Scientist: The target is a DUF721 domain-containing protein from an Acidobacteriota bacterium, possibly just one domain of it: MEPLSGVLFSLYRGSPQYGDWVVASLGAAWPGIVGERLAAECRPIRFRQSELVIAARDLGWAEALRGMKPRLLEKLRAATAGAVADLSVVVGGAGGGVP

The starting binder is this antibody Fv: VH: QVQLKQSGPGLVQPSQSLSITCTVSGFSLTSYSVHWVRQSPGKGLEWLGVIRKDGKTYYNTPFTSRLSINKDNSKSQVFFKMNSLQSNDTAIYYCARDESEDSNVILYWGQGTLVTVSA VL: DILLTQSPVILSVSPGERVSFSCRASQSIDEVLHWYQQRTNGSPRLLIKYADDSMDGIPSRFSGSGSGTDFTLSINSVESEDIADYYCQQSLLLPFTFGAGTKLELK

In silico complex, binder last:
Amino acid sequence: MEPLSGVLFSLYRGSPQYGDWVVASLGAAWPGIVGERLAAECRPIRFRQSELVIAARDLGWAEALRGMKPRLLEKLRAATAGAVADLSVVVGGAGGGVP
Amino acid sequence: QVQLKQSGPGLVQPSQSLSITCTVSGFSLTSYSVHWVRQSPGKGLEWLGVIRKDGKTYYNTPFTSRLSINKDNSKSQVFFKMNSLQSNDTAIYYCARDESEDSNVILYWGQGTLVTVSA
Amino acid sequence: DILLTQSPVILSVSPGERVSFSCRASQSIDEVLHWYQQRTNGSPRLLIKYADDSMDGIPSRFSGSGSGTDFTLSINSVESEDIADYYCQQSLLLPFTFGAGTKLELK
């Protein structure tokens, strides 16, 4: 079991690689954060200035994710001790929707 | 305080069009989406479509060719129009507002408009 | 489309009894399932969002559970005001869909 630690998200803030660290950490725990079904259809791809960008497989899944934005933000804030404060959704992104 | 008040016809002849106006108060159509759901004895509750705060629409597949949802933000009105009604379109039609931020959680419902399609 | 199958069609119970409503999804929808109550001549009323998140003002006797494909709404002590139809609804994937409902009646 690899729980995300809120302390780690505080300690690495300010690092030039912080955004890449956040994306990698969230990606490793993705199904546990967003749910098994949703995790199969999207992935985190970018983090900057407290905003997480999520790539959805297609337009239908992007709409599903946008309609869940308040719910997803609750989960992401809890998992990152508030480091993620906003999210946006793009279709396909770099490399498509494979986790 | 949040209210959705529906108008529209009670009786529609086959092949005619249905128009329902949903007039909202207590919130702005620029901040919330409005869903349309109908309820009939044969099919129960059916989600028909949604108009988002930015005006984008999504329709349930069987209705895409004959349903349009529009709105006038300044008049706080959402317009439901469905063409080519048949007897199995007899139902109570609801407009309903999401809980928050174009969410897909429906919280506030209008009073419903009974639509009967006579043979 | 995601099919939601509710069972049983009718629940007949005495006041004070515990009752459970079943909703099964044709494919996994995670926790993205909502429960509505509809009394005679009324509009649907949202009871529980996201399987187990009770809305403000809903009596504590109502609870929800489940994830994936199997979901349950429970009333731990039925009251006469709970006579209604109960519907589950998923909003993970377009088009959103409802179950056919379970009618709660008192003996």

Where do they meet?

Colleague: On a mostly helical surface, spanning Val34 to Leu38 and parts of Trp61 to Lys75. Target residues carry no prefix, while H: and L: mark the binder's heavy and light chains, each numbered sequentially. The structures and binding effects here are all computed estimates, with nothing measured.

H:Arg52 and H:Tyr58 engage Glu63, and H:Asn104 hydrogen-bonds to Gly67, backbone to backbone. L:Gln27, L:Ser28 and L:Asp30 gather around Arg37, and L:Glu31 forms salt bridges with Arg71 and Lys75. L:Val32 rests on Met68, L:Tyr50 on Arg71, and L:Leu92 and L:Leu93 on Trp61.

Scientist: With that as the baseline, how does H:K56R in CDR-H2 stack up?

Colleague: It comes out ahead in predicted binding. H:Lys56 has no lasting contact with the target, whereas arginine forms a salt bridge with Glu63. Its longer reach and broad charged tip probably suit that carboxylate, despite the positive Arg66 nearby. Elsewhere, L:Tyr50 gains packing on Met68 and L:Leu94 on Gly60, while L:Ser28 loses its backbone hydrogen bond to Arg37. This becomes the baseline.

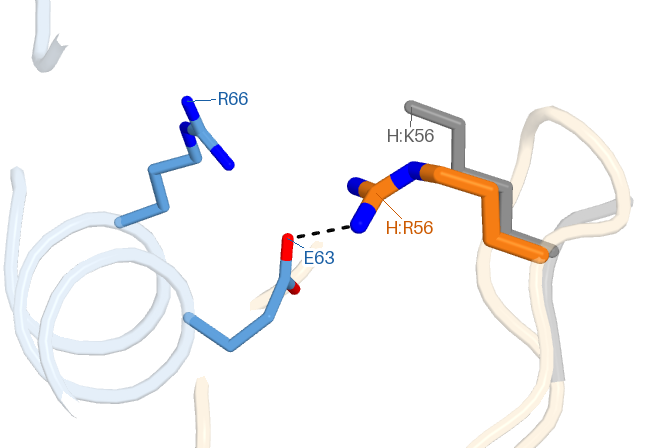
H:K56R beside Glu63 and Arg66, with the old side chain in gray, the new one in orange and target residues in blue. In every panel, a dashed line is a polar contact in that particular model; a bond that most other predictions lack is treated as absent in the text.

Scientist: What consequence does H:N104D in CDR-H3 have, together with L:L94K in CDR-L3?

Colleague: Predicted binding becomes stronger. H:Asp104 keeps the backbone bond to Gly67 but loses asparagine's packing there. L:Leu94 lies against Gly60 and Glu63, while lysine only grazes Glu63. L:Ser28 recovers its bond to Arg37, and L:Leu92 loses a contact with Met68. The new charges may complement the target's, but the contacts give no clear explanation, and neither substitution can take the credit alone. Both join the baseline.

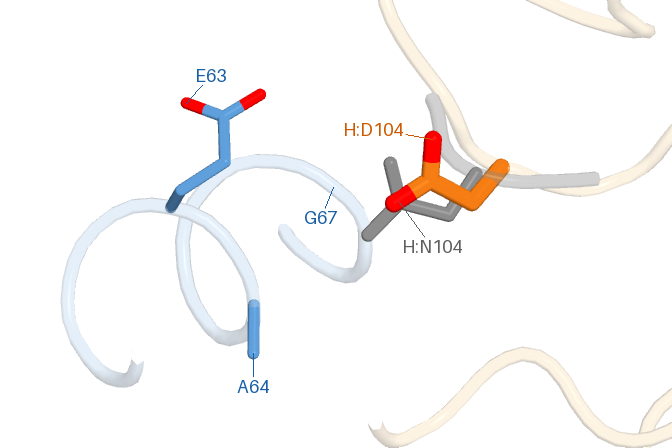
H:N104D with Glu63, Ala64 and Gly67.

Scientist: Are L:L92F and L:K94Y, both in CDR-L3, expected to increase affinity?

Colleague: No, a large decrease is expected. In the baseline, L:Leu92 packs against Trp61 and L:Lys94 brushes Glu63. With both aromatic rings present, the binder cannot be placed reliably, so there are no new contacts to read. Crowding is plausible, but this design cannot say at which position. The baseline stays.

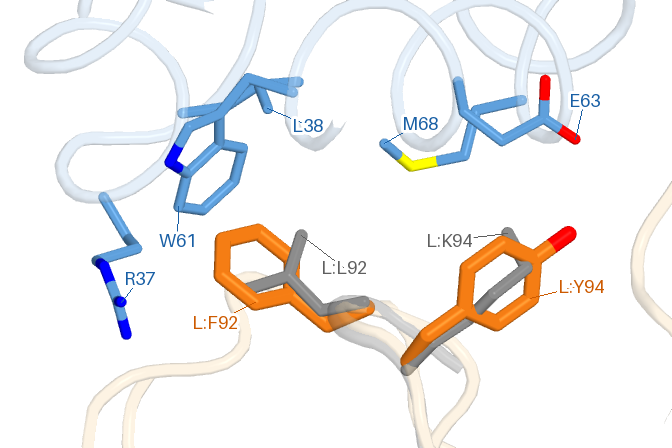
L:L92F and L:K94Y laid onto the earlier pose, with Trp61, Glu63 and Met68.

Scientist: How does L:Y50H in CDR-L2, paired with L:L93V in CDR-L3, compare with the baseline?

Colleague: It falls far behind in the prediction. L:Tyr50 lies against Met68 and Arg71, and L:Leu93 against Trp61, but the variant has no trustworthy binding position. Both replacements are smaller and could leave gaps, though their effects cannot be separated here. Neither is kept.

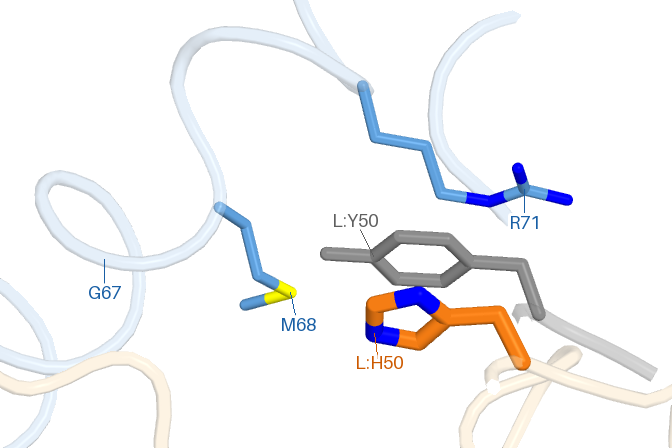
L:Y50H with Gly67, Met68 and Arg71.

Scientist: What does L:L92F do by itself?

Colleague: Modelled binding becomes much weaker. Leucine's fit against Trp61 gives way to an uncertain pose, so this substitution is enough to cause a loss without L:K94Y. Phenylalanine is hydrophobic too, which suggests that its larger, flat shape is the difficulty. Leucine stays.

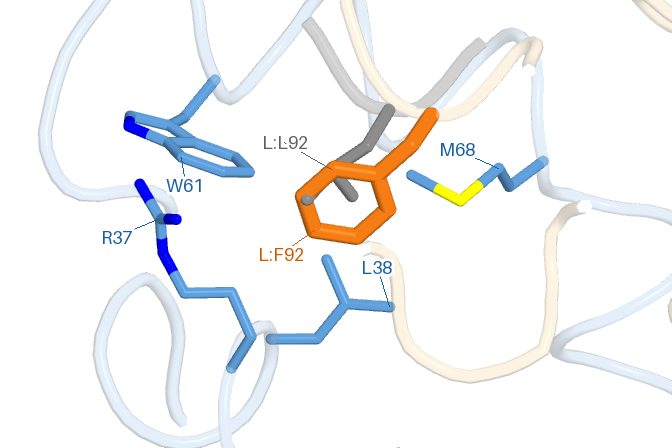
L:L92F with Arg37, Leu38, Trp61 and Met68.

Scientist: Should L:Y50M raise affinity?

Colleague: No, a steep drop is predicted, so it is not kept. Methionine is flexible and nonpolar, but it lacks the flat ring that tyrosine lays against Met68 and Arg71. That ring may be what holds this contact, although the variant's placement is too doubtful to show it.

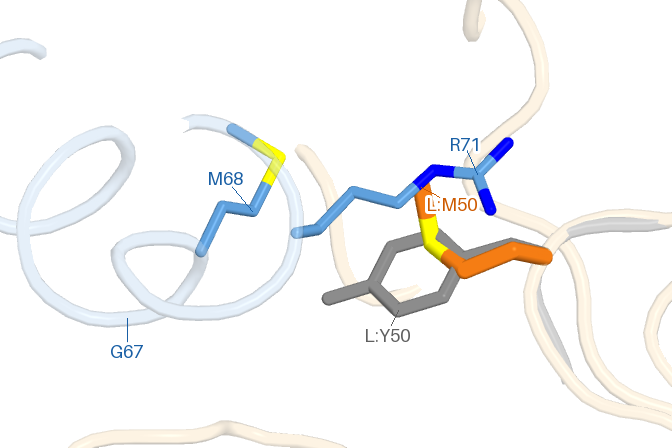
L:Y50M laid onto the earlier pose, with Gly67, Met68 and Arg71.

Scientist: Where does L:L92V stand against the baseline?

Colleague: Far behind it, by prediction, with no dependable pose. Valine is shorter than leucine and branches closer to the backbone, so it may fall short of Trp61. Since a larger side chain also fares poorly, the position seems to need a particular shape. The baseline is unchanged.

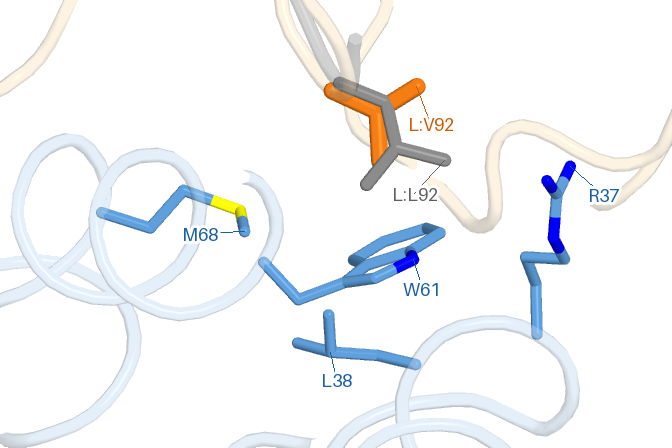
L:L92V laid onto the earlier pose, with Leu38, Trp61 and Met68.

Scientist: What effect does L:Y50N have?

Colleague: Computed binding weakens sharply, and the way the binder sits is again unresolved. Asparagine is polar, like tyrosine's hydroxyl, but offers little surface to Met68 or the long side chain of Arg71. Polarity alone apparently cannot replace that packing, so tyrosine stays.

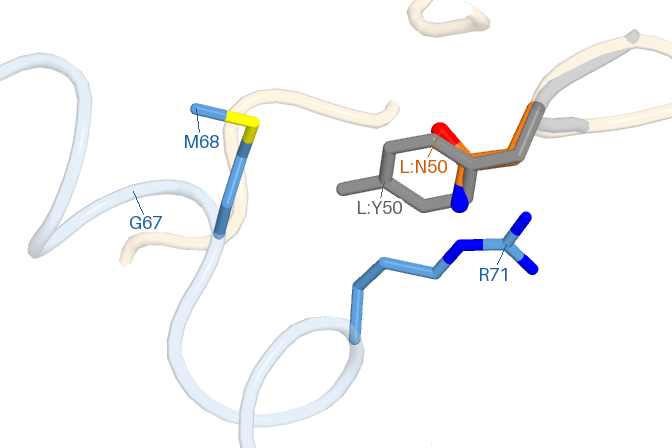
L:Y50N laid onto the earlier pose, with Gly67, Met68 and Arg71.

Scientist: Is a gain expected from L:L92Y?

Colleague: No, a large loss is expected, and leucine is retained. An aromatic ring could in principle stack on Trp61, but no convincing complex emerges. Tyrosine shares phenylalanine's bulk and adds a hydroxyl, so the result fits a snug space that suits leucine.

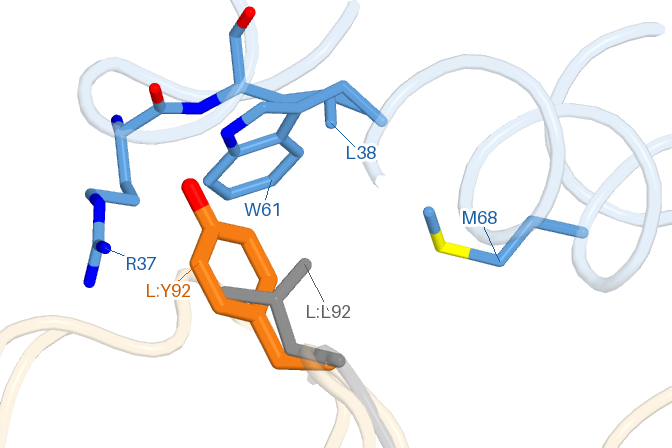
L:L92Y laid onto the earlier pose, with Leu38, Trp61 and Met68.

Scientist: How does H:D104Y measure up?

Colleague: It is predicted to trail the baseline by a wide margin. Tyrosine packs on Gly67, but the backbone hydrogen bond that both asparagine and aspartate make there is gone. L:Tyr50 also loses Met68, and H:Arg56 is no longer close to Arg66. The bulky ring may keep the backbones from meeting, and the negative charge is lost as well. Aspartate stays.

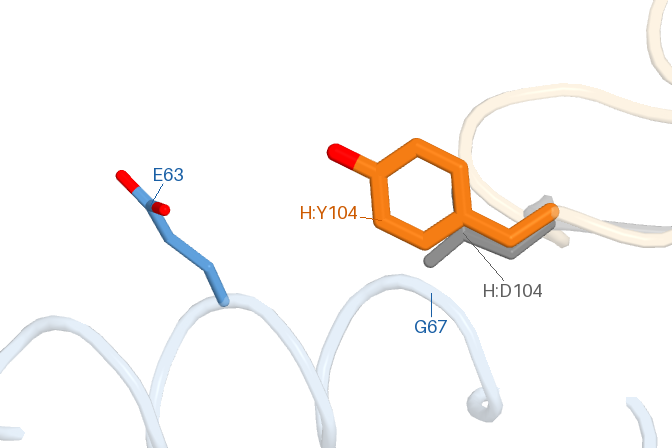
H:D104Y with Glu63 and Gly67.

Scientist: And what follows from L:Y50V?

Colleague: Much weaker predicted binding, with no credible placement on the target. Valine is nonpolar but probably too short to span Met68 and Arg71. Methionine, asparagine and valine all lack tyrosine's broad aromatic face, which is the likeliest common explanation. The baseline holds.

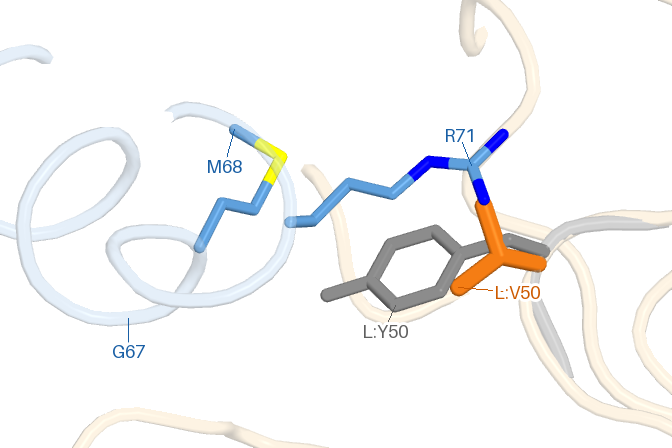
L:Y50V laid onto the earlier pose, with Gly67, Met68 and Arg71.

Scientist: Would L:Q27D in CDR-L1 be expected to improve affinity?

Colleague: No, essentially no change is expected. L:Gln27 hydrogen-bonds to Arg37, while the shorter aspartate makes only a glancing contact, and L:Tyr50 loses its packing on Met68. Attraction between opposite charges may make up for the missing bond, or that bond may contribute little. Glutamine is kept.

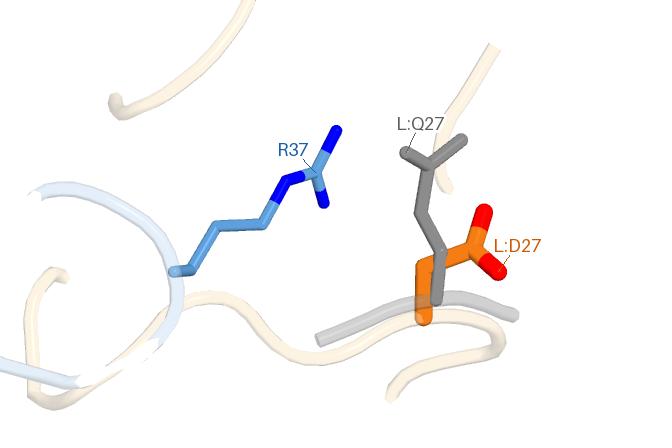
L:Q27D beside Arg37.

Scientist: How does L:K94P fare against the baseline?

Colleague: It is behind in modelled binding. Lysine's light touch on Glu63 becomes an equally faint one between proline and Ala64. H:Asp104 gains packing on Gly67, but H:Tyr58 loses its hydrogen bond to Glu63 and L:Tyr50 its contact with Met68. Proline restricts the backbone, so it may reshape CDR-L3 and disturb its neighbors. Lysine stays.

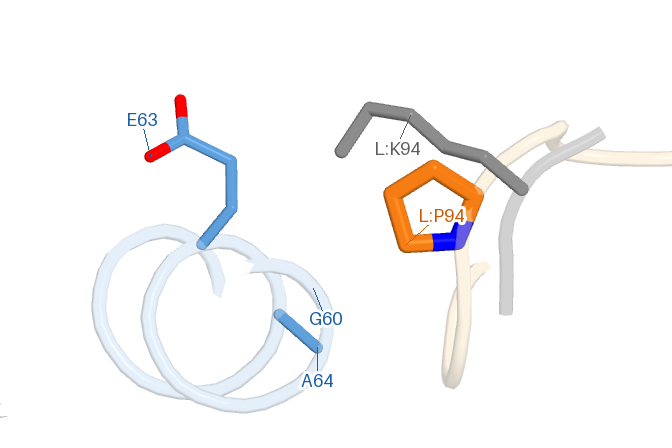
L:K94P with Gly60, Glu63 and Ala64.

Scientist: What happens with L:E31W in CDR-L1 plus L:K94H?

Colleague: Predicted binding is about the same, although the interface changes considerably. The salt bridges from L:Glu31 to Arg71 and Lys75 disappear. Tryptophan instead packs against Leu38, Met68, Arg71, Leu72 and Lys75, and hydrogen-bonds to the backbone of Val34. L:His94 makes no persistent contact where lysine skims Glu63.

Arg71 gains a salt bridge with L:Asp52 and a backbone hydrogen bond with L:Tyr50. However, H:Asp104 and L:Ser28 lose their backbone bonds. H:Asp54 also comes near the like-charged Glu63, while H:Arg56 moves clear of Arg66. The gains and losses seem to cancel, and neither substitution is carried forward.

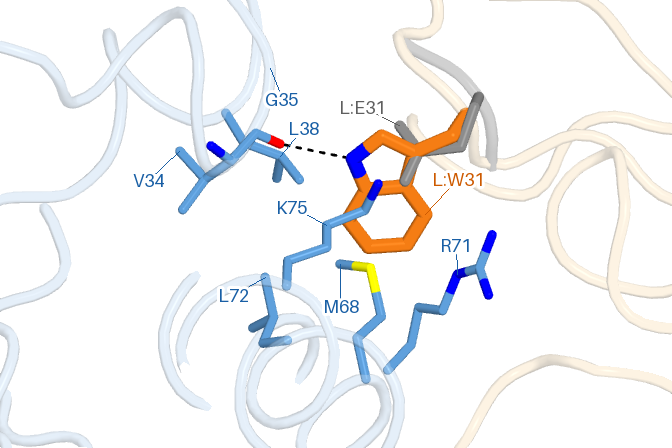
L:E31W with Val34, Leu38, Met68, Arg71, Leu72 and Lys75.

Scientist: Is H:R52K in CDR-H2 expected to increase affinity?

Colleague: Yes, an increase is expected. H:Arg52 has a salt bridge with Glu63, and lysine makes no stable target contact, so the local change does not explain the gain. In CDR-H3, however, H:Asp102 now packs on Lys69 and H:Asp104 on Gly67. With H:Arg56 still pairing with Glu63, the smaller side chain may let that loop settle closer. This becomes the baseline.

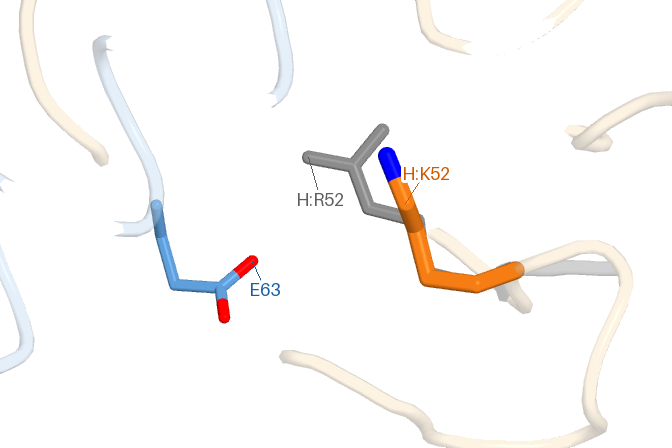
H:R52K beside Glu63.

Scientist: Which design is best overall?

Colleague: The one carrying H:R52K, H:K56R, H:N104D and L:L94K. It is predicted to bind far better than the start, with moderate confidence in the modelled interface.

Its sequence is: VH: QVQLKQSGPGLVQPSQSLSITCTVSGFSLTSYSVHWVRQSPGKGLEWLGVIKKDGRTYYNTPFTSRLSINKDNSKSQVFFKMNSLQSNDTAIYYCARDESEDSDVILYWGQGTLVTVSA VL: DILLTQSPVILSVSPGERVSFSCRASQSIDEVLHWYQQRTNGSPRLLIKYADDSMDGIPSRFSGSGSGTDFTLSINSVESEDIADYYCQQSLLKPFTFGAGTKLELK

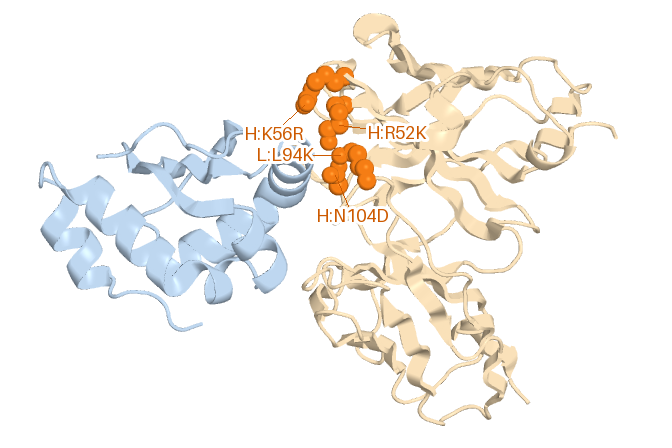
The whole final complex, with the target in pale blue, the binder in pale orange and side chains that differ from the start as orange spheres.

Scientist: So what does this target want from a binder?

Colleague: The predictions favor closely fitted packing surrounded by polar contacts. L:Leu92 against Trp61 and Leu38, and L:Tyr50 against Arg71, look especially demanding, since every replacement tried is far worse. L:Leu93 and L:Val32 add nonpolar contact with Trp61 and Met68, though neither is tested alone.

For Glu63, they favor arginine at H:56 alongside H:Tyr58, with lysine preferred at H:52 in that setting. Gly67 appears to suit a compact residue such as H:Asp104 that permits backbone hydrogen bonding. The polar residues of CDR-L1 serve Arg37, Arg71 and Lys75, with some apparent latitude at L:27 and L:31.

The predictions argue against aromatic rings or valine at L:92, smaller or nonaromatic residues at L:50, tyrosine at H:104 and proline at L:94.